Designing a nanobody against a bacterial RNA-binding protein

The target is an RNA-binding protein from Gammaproteobacteria.

Target sequence, possibly a single domain: VIAFLADEFKVDSVNRIKPGIAEATRAVLRRVPDHVFVRSIDDPDVAVLVGLAREKGIVVTEMGGTLGQYRAVTIIKKVL

Starting nanobody, numbered sequentially rather than by an antibody scheme: EVQLVESGGGLVQAGGSLRLFCAASGFTVSSYILAWLRQAPGKRREWVALIFPGGTTMYAKSVKDRFTISRDNAKNTVSLQMNSLKPEDTAIYFCAKMDLEDDNPRWSWGQGTQVTVSS

Co-folded model of the target and the binder:
């Protein structure tokens, strides 16, 4: 999953790819991620993450089974 | 002190409507994520509607298009309009506020109000 996302979205470091609902939520609260991916937009466990991302204008994409075992993954911004 | 007091519950026939109210004190409703949760007999407490500080709303699939969460910043209240009620909506409904400690979200909720939907 991580390698797939790095290739598909041209992420320069796998350290910018943060799997897990809790990790994604912390990223949205602390930093503005480039992108949020969820397995299902209707999953009640990701509702807070999705709402927070939307409030901050962060793109949320439903990926289905492409996320494998993860219910949420985020790509964090480069440090400039 | 943070307090959340729910009201407006009652008995209603299937297909009917109810409006729940939540009076908040000790915080400003527009600054936090607010939710309505519910707990049916023998089931876990589940969220049904969320409202975020910027006004974004989210709904559980089972209540989407039937329930509407809103807030009144002047009165410091949150409301839940429930339409097209079904017996499956029977539960104790809780108004809840998200607390963020060390970036770990936690819910605080009131004592709840009973909603009973008869067939």
């Amino acid at each position: 999953v991580i390698a797939f996302l790095a290739d598909e979205f041209k992420v320069d470091s796998v350290n910018r790819i943060k799997p897990g609902i809790a990790e994604a939520t912390r990223a949205v609260l602390r930093r503005v991620p480039d992108h949020v991916f969820v397995r299902s937009i209707d999953d009640p466990d990701v509702a807070v993450l999705v709402g927070l991302a939307r409030e901050k204008g962060i793109v949320v994409t439903e990926m289905g089974g492409t996320l494998g075992q993860y219910r949420a993954v985020t790509i964090i911004k480069k440090v400039l | 002190e943070v307090q959340l007091v729910e009201s407006g519950g009652g008995l209603v026939q299937a297909g009917g409507s109810l409006r729940l109210f939540c009076a908040a004190s000790g915080f400003t409703v527009s600054s936090y994520i607010l939710a309505w949760l519910r707990q049916a007999p023998g089931k876990r407490r589940e969220w049904v509607a969320l409202i975020f500080p910027g006004g974004t709303t989210m709904y559980a699939k089972s209540v989407k298009d039937r329930f509407t969460i809103s807030r009144d910043n002047a009165k410091n209240t949150v409301s839940l309009q429930m339409n097209s009620l079904k017996p499956e909506d029977t539960a104790i409904y809780f108004c809840a506020k998200m607390d963020l400690e060390d970036d770990n979200p936690r819910w605080s909720w009131g004592q709840g109000t009973q909603v009973t939907v008869s067939s």

Every structure and effect described here comes from a computational prediction of the interface, and none is measured.

Trial 1. Q: What happens when the nanobody changes Leu50 to Tyr and Gly54 to Asn in its CDR2 loop, and Asp103 to Thr in CDR3? A: The predicted effect is strongly negative. Originally, Leu50 rests against target Ala47, the Gly54 backbone hydrogen-bonds to target Glu55, and Asp103 forms a salt bridge with target Arg30. The variant cannot be placed reliably on the target, so its contacts cannot show which change is responsible. The starting design stays.

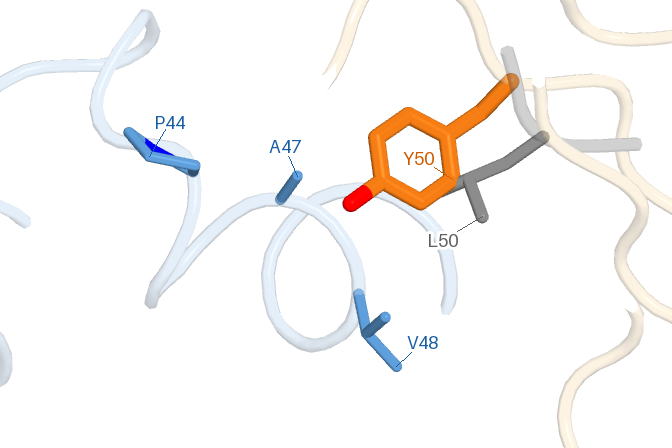
Leu50 to Tyr beside target Pro44, Ala47 and Val48, with the old side chain gray, the new one orange and target residues blue. Dashes in these pictures mark polar contacts in a single prediction; the description keeps to bonds found in a majority of the models.

Trial 2. Q: What about Thr57 to Ile in CDR2, with Asp103 to Gly and Pro105 to Leu in CDR3? A: This set is predicted to boost binding, and all three changes are carried forward. Leu105 reaches target Asp45 and Val48, where proline had no lasting contact. Gly103 gives up the salt bridge, but the neighboring Asp102 gains a backbone hydrogen bond to target Arg26, perhaps because the loop bends more freely. Position 57 stays off the interface, and no single change can take the credit.

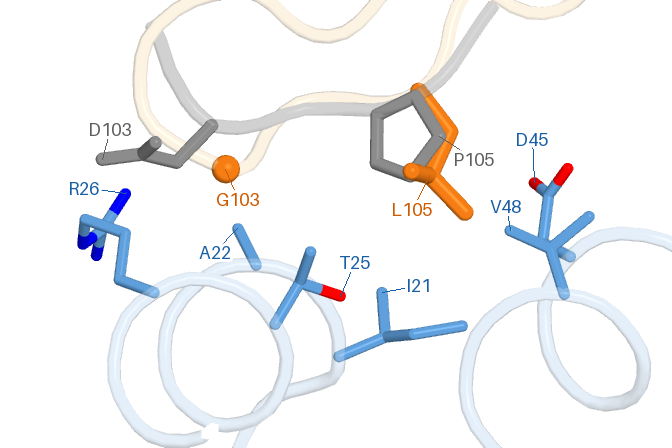
Asp103 to Gly and Pro105 to Leu near target Arg26, Asp45 and Val48, with the old binder overlaid on the new pose.

Trial 3. Q: How does the design respond to Ile33 to Val in CDR1 and Met58 to Leu in CDR2? A: The predicted effect is positive, making this the best design so far. Ile33 lay against target Leu52, while the shorter valine only grazes that residue and Val48. Position 58 trades target Ile41, Ala47 and Val50 for Arg54, whose side chain has a nonpolar stem that can accommodate leucine. These contacts do not clearly explain the gain.

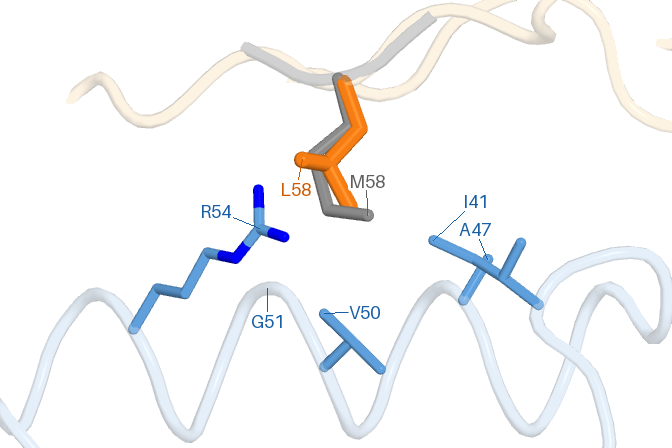
Met58 to Leu among target Ile41, Ala47, Val50 and Arg54.

Trial 4. Q: What comes of Thr56 to Tyr in CDR2 and Leu105 to Ile in CDR3? A: The predicted effect is about neutral, and neither is kept. Tyrosine spreads across target Gly51, Arg54 and Glu55, but binder positions 55 and 56 lose their backbone hydrogen bonds to Glu55. Position 105 keeps target Asp45 and exchanges Ile21 for Val48, while binder Asp102 gains a salt bridge with target Arg26. Gains and losses may cancel.

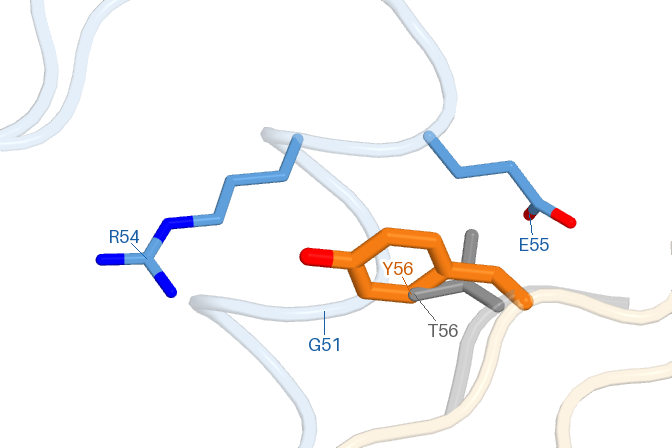
Thr56 to Tyr with target Gly51, Arg54 and Glu55.

Trial 5. Q: How do Phe52 to Tyr in CDR2 and Gly103 to Ala in CDR3 fare? A: They are predicted to diminish binding sharply. Phe52 covers Val48, Gly51, Leu52 and Glu55 on a target helix. Tyrosine instead hydrogen-bonds to the backbone of target Leu29, in a shifted pose that loses the bonds from binder positions 54 to 56 to target Glu55. Ala103, like glycine, makes only light contact. The added hydroxyl may suit the largely nonpolar patch poorly, though it is not tested alone.

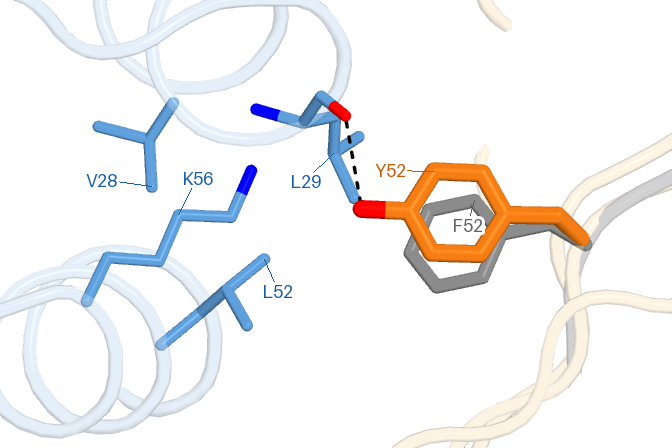
Phe52 to Tyr near target Val28, Leu29 and Leu52, with the old binder overlaid on the new pose.

Trial 6. Q: What if CDR3 takes Gly103 to Lys and Leu105 to Phe? A: The predicted effect is negative. Phe105 leaves leucine's partners, target Ile21 and Asp45, for Ala22, Thr25, Arg26 and Leu29. Lys103 just brushes target Arg26, and binder Asp102 loses its backbone bond to that arginine. A positive charge near arginine, a bulkier ring, or both may unsettle the loop.

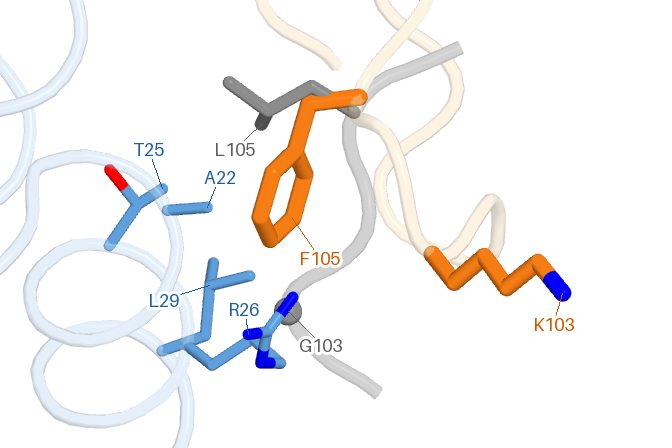
Leu105 to Phe and Gly103 to Lys by target Ala22, Thr25, Arg26 and Leu29, with the old binder overlaid on the new pose.

Trial 7. Q: And Leu100 to Ile with Gly103 to Asp, both in CDR3? A: The pair is predicted to diminish binding. Position 100 moves from target Leu52 to Leu29, and Asp103 forms salt bridges with target Arg26 and Arg30. However, binder Asp102 loses its backbone bond to Arg26, and binder Trp107 loses its hold on target Pro44 and Asp45. The charge pairing apparently fails to repay those losses.

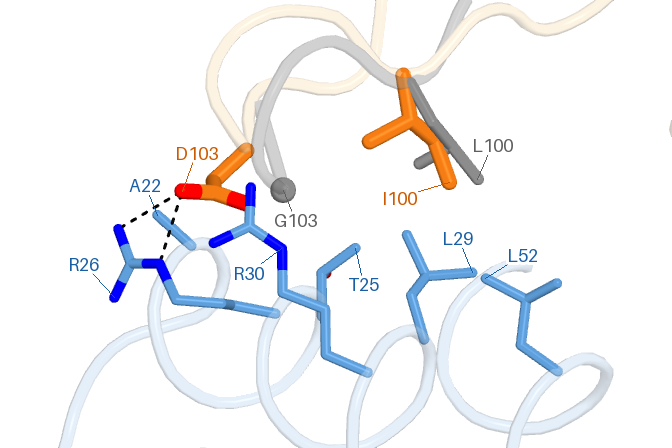
Gly103 to Asp and Leu100 to Ile with target Arg26, Leu29, Arg30 and Leu52.

Trial 8. Q: What follows from Gly103 to Thr and Trp107 to Arg in CDR3? A: The predicted effect is strongly negative. Tryptophan lies against target Pro44 and Val48 and hydrogen-bonds to Asp45. Arginine might seem a natural partner for that acid, yet it makes no stable contact, suggesting that the broad ring matters. Thr103 only skims target Arg26, and the backbone bond from binder Asp102 disappears again, so both changes may contribute.

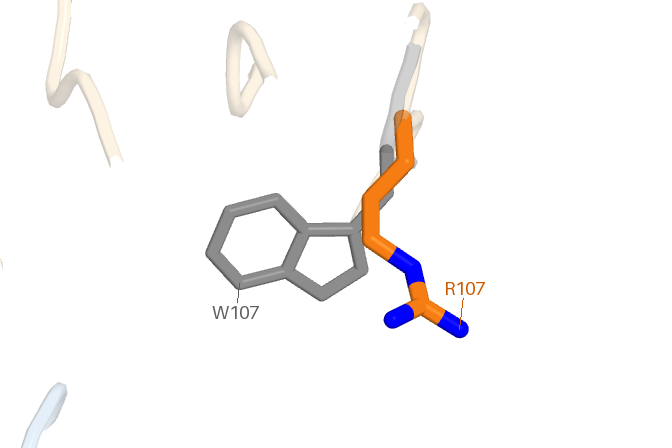
Trp107 to Arg, with the old binder overlaid on the new pose and no target residue close enough to draw.

Trial 9. Q: What do Leu50 to Thr in CDR2 and Trp107 to Tyr in CDR3 do? A: They are predicted to diminish binding greatly. Thr50 loses leucine's contacts with target Ala47 and Val48. Tyr107 preserves the hydrogen bond to target Asp45 but no longer covers Pro44 or Val48. Both changes remove nonpolar contact around the same helix, a plausible cause of the drop.

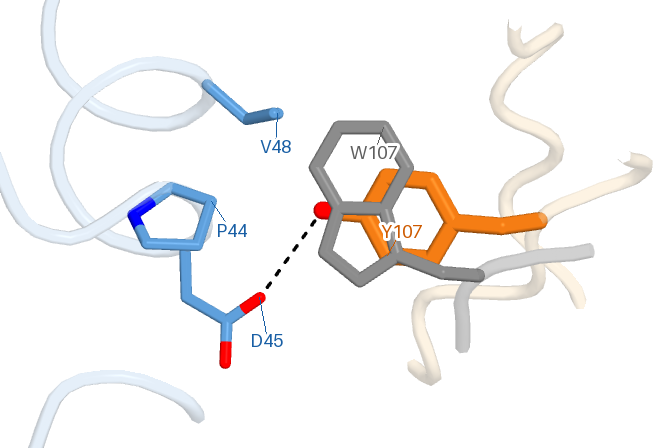
Trp107 to Tyr beside target Pro44, Asp45 and Val48.

Trial 10. Q: How does Leu100 to Ile fare alongside Glu101 to Asp in CDR3? A: The predicted effect is positive, and both changes join the best design so far. Position 100 shifts from target Leu52 to Thr25, while neither acid at 101 holds a target contact. The contacts leave the gain unexplained. Since Ile100 also appears in trial 7, Asp103 may have been the liability there, although Asp101 could be helping here.

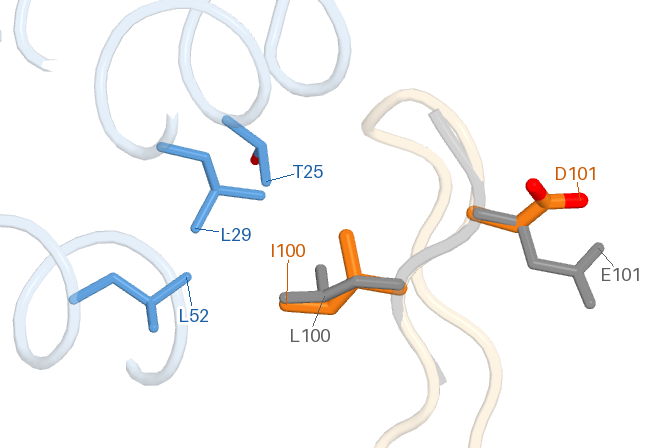
Leu100 to Ile and Glu101 to Asp with target Thr25, Leu29 and Leu52.

Trial 11. Q: What does Phe52 to Lys in CDR2 do alone? A: It is predicted to diminish binding. The nanobody adopts a different pose, with lysine touching target Leu29 and hydrogen-bonding to its backbone. Phenylalanine's contacts with target Val48, Gly51, Leu52 and Glu55 are gone. Together with the tyrosine variant, this suggests that the patch prefers a wholly nonpolar ring, which can lie close to the helix where Gly51 has no side chain.

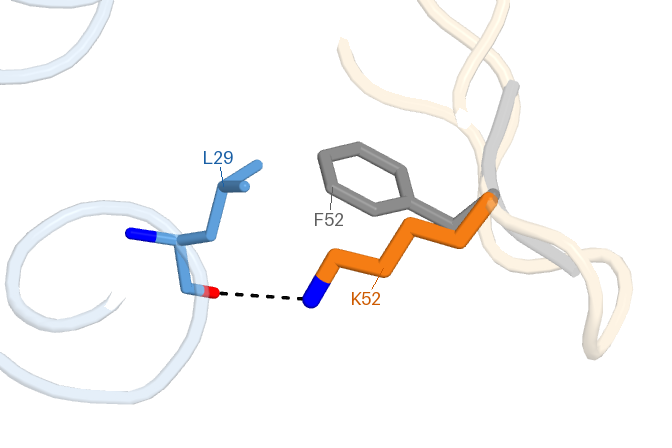
Phe52 to Lys near target Leu29, with the old binder overlaid on the new pose.

Trial 12. Q: What about Thr56 to Asn in CDR2 with Gly103 to Thr in CDR3? A: The predicted effect is large and negative. Thr56 sits against target Glu55 and bonds to it through its backbone, whereas Asn56 has no lasting contact in the variant's different pose. Thr103 retains only a faint touch on target Ala22. Either change could disturb the shape of its loop, and this trial cannot separate them.

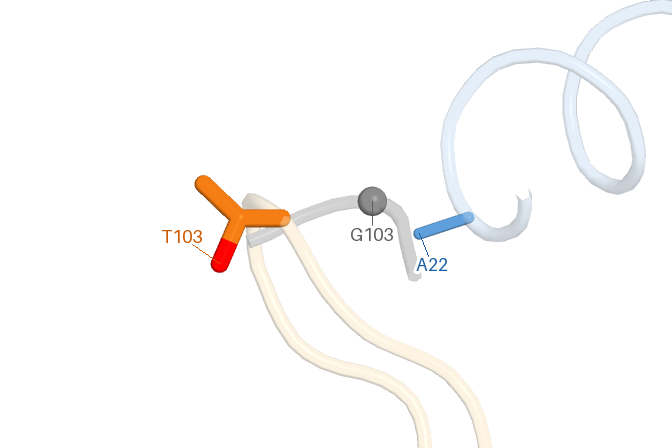
Gly103 to Thr near target Ala22, with the old binder overlaid on the new pose.

Trial 13. Q: How does the single CDR2 change Leu50 to Asn turn out? A: It is predicted to diminish binding substantially. Asparagine is close to leucine in size but polar, and it scarcely meets target Ala47 and Val48. The binder's framework Trp47 also loses hydrogen bonds to the backbone of target Ile41 and Asp42. The likely lesson is that this spot needs a hydrophobic partner, since those alanine and valine side chains offer an amide no hydrogen bonds.

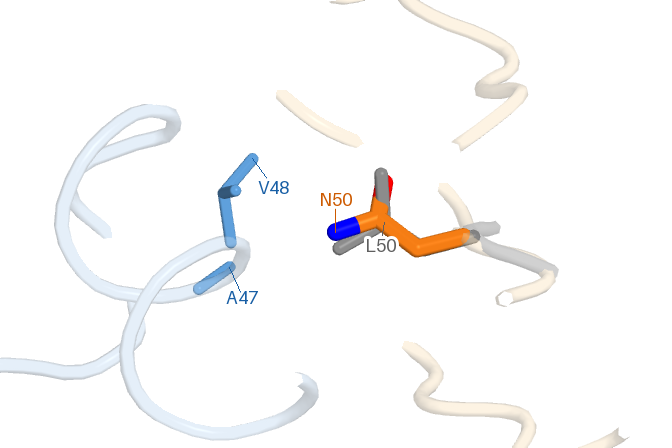
Leu50 to Asn beside target Ala47 and Val48.

Trial 14. Q: What is the effect of Thr56 to Ser in CDR2? A: Predicted binding is essentially unchanged, so threonine stays. Serine keeps the contact and backbone bond with target Glu55 and adds a side-chain hydrogen bond, while binder Gly55 loses its own bond to that glutamate. Threonine's methyl group appears dispensable.

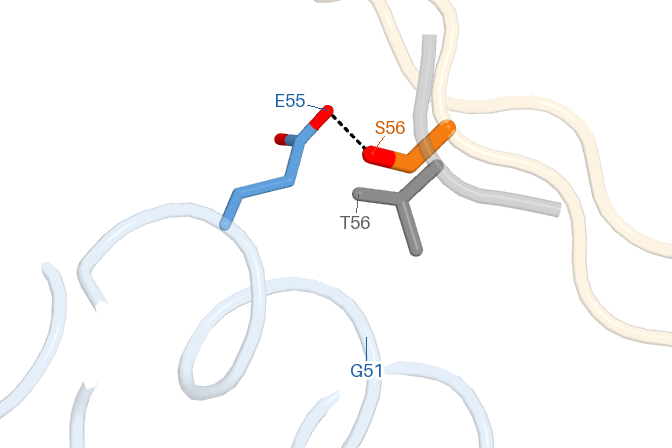
Thr56 to Ser with target Gly51 and Glu55.

Trial 15. Q: What happens with Ile100 to Thr in CDR3? A: The predicted effect is strongly negative. Position 100 moves from target Thr25 to Leu29, and other contacts rearrange. Binder Phe52 loses target Val48, and binder Trp47 swaps its bonds to the backbone of target Ile41 and Asp42 for one to Pro44. Threonine branches like isoleucine but is smaller and polar, so the position probably needs the hydrophobic bulk that leucine and isoleucine share.

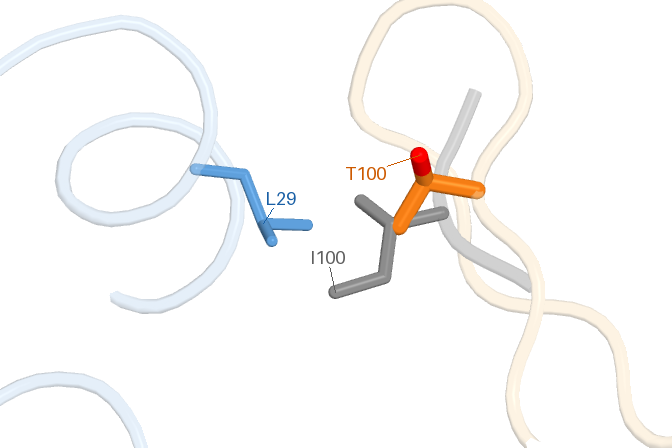
Ile100 to Thr near target Leu29, with the old binder overlaid on the new pose.

Trial 16. Q: How does Met98 to Val in CDR3 fare? A: It is predicted to boost binding and is carried forward. Methionine presses against target Val48, which the shorter valine hardly reaches. Elsewhere, binder Leu58 gains contact with target Gly51, and binder Asp102 forms a salt bridge with target Arg30. The benefit may be indirect, with a compact residue letting the surrounding loops settle against the target.

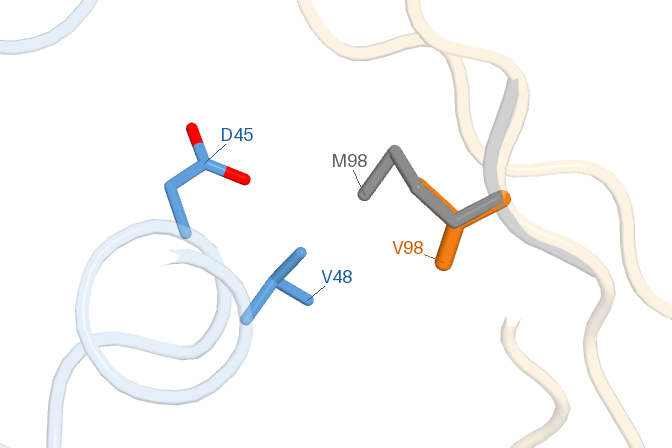
Met98 to Val beside target Asp45 and Val48.

Trial 17. Q: What results from Phe52 to Glu and Thr56 to Tyr in CDR2, plus Gly103 to Tyr in CDR3? A: The set is predicted to diminish binding severely. No reliable pose emerges, so the new contacts are unknown. Glutamate replaces a nonpolar ring with a negative charge near target Glu55, and Tyr103 adds bulk where glycine only skimmed target Ala22, Thr25 and Arg26. Both are plausible causes, while Tyr56 seemed tolerable in trial 4.

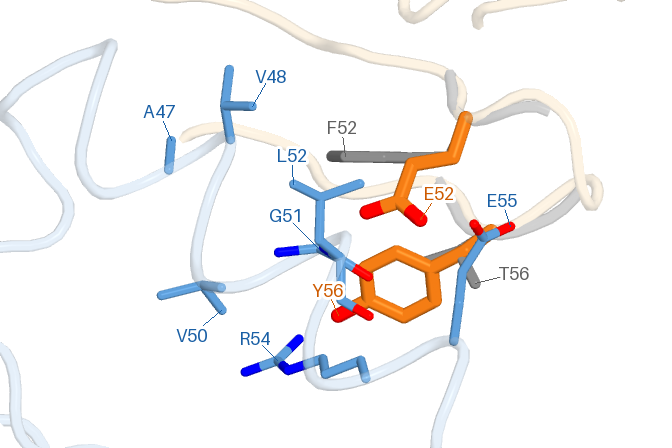
Phe52 to Glu and Thr56 to Tyr near target Val48, Gly51, Leu52 and Glu55, with the variant overlaid on the earlier design's pose.

The best design overall comes from trial 16, with a confidently modelled interface and predicted binding far better than at the start. It carries Ile33 to Val, Thr57 to Ile, Met58 to Leu, Met98 to Val, Leu100 to Ile, Glu101 to Asp, Asp103 to Gly and Pro105 to Leu.

Final sequence: EVQLVESGGGLVQAGGSLRLFCAASGFTVSSYVLAWLRQAPGKRREWVALIFPGGTILYAKSVKDRFTISRDNAKNTVSLQMNSLKPEDTAIYFCAKVDIDDGNLRWSWGQGTQVTVSS

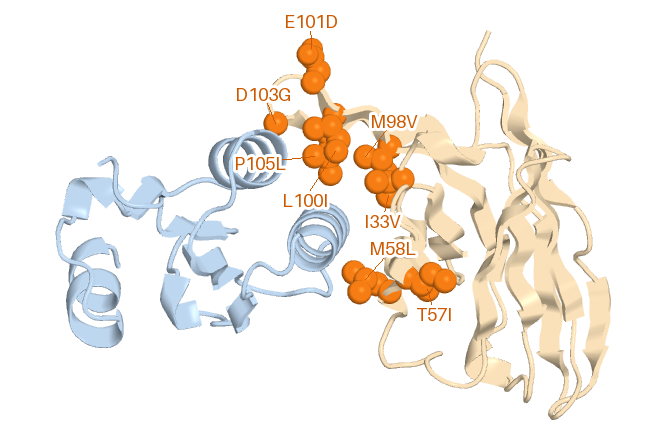
The whole final complex, with the target pale blue, the binder pale orange and side chains that differ from the start as orange spheres.

The predictions favor a binder that gives hydrophobic cover to the target helix running from Pro44 to Glu55. On the nanobody, that means leucine at 50, phenylalanine at 52 and tryptophan at 107, supported by framework Trp47 and aliphatic side chains at 58 and 105. The backbone of binder Gly54, Gly55 and Thr56 holds target Glu55, and serine serves about equally well at 56.

Toward the target helix bearing Arg26, Leu29 and Arg30, the predictions favor a hydrophobic isoleucine at binder position 100 and an aspartate at 102 that engages both arginines. A compact valine is preferred to methionine at 98. Glycine looks the safest choice at 103, although that position is only ever changed alongside others.

They disfavor polar or charged replacements at binder positions 50, 52 and 100, and combinations that remove Trp107. An extra salt bridge or hydrogen bond is not expected to help when it comes at the cost of the nonpolar contacts around target Pro44 and Val48.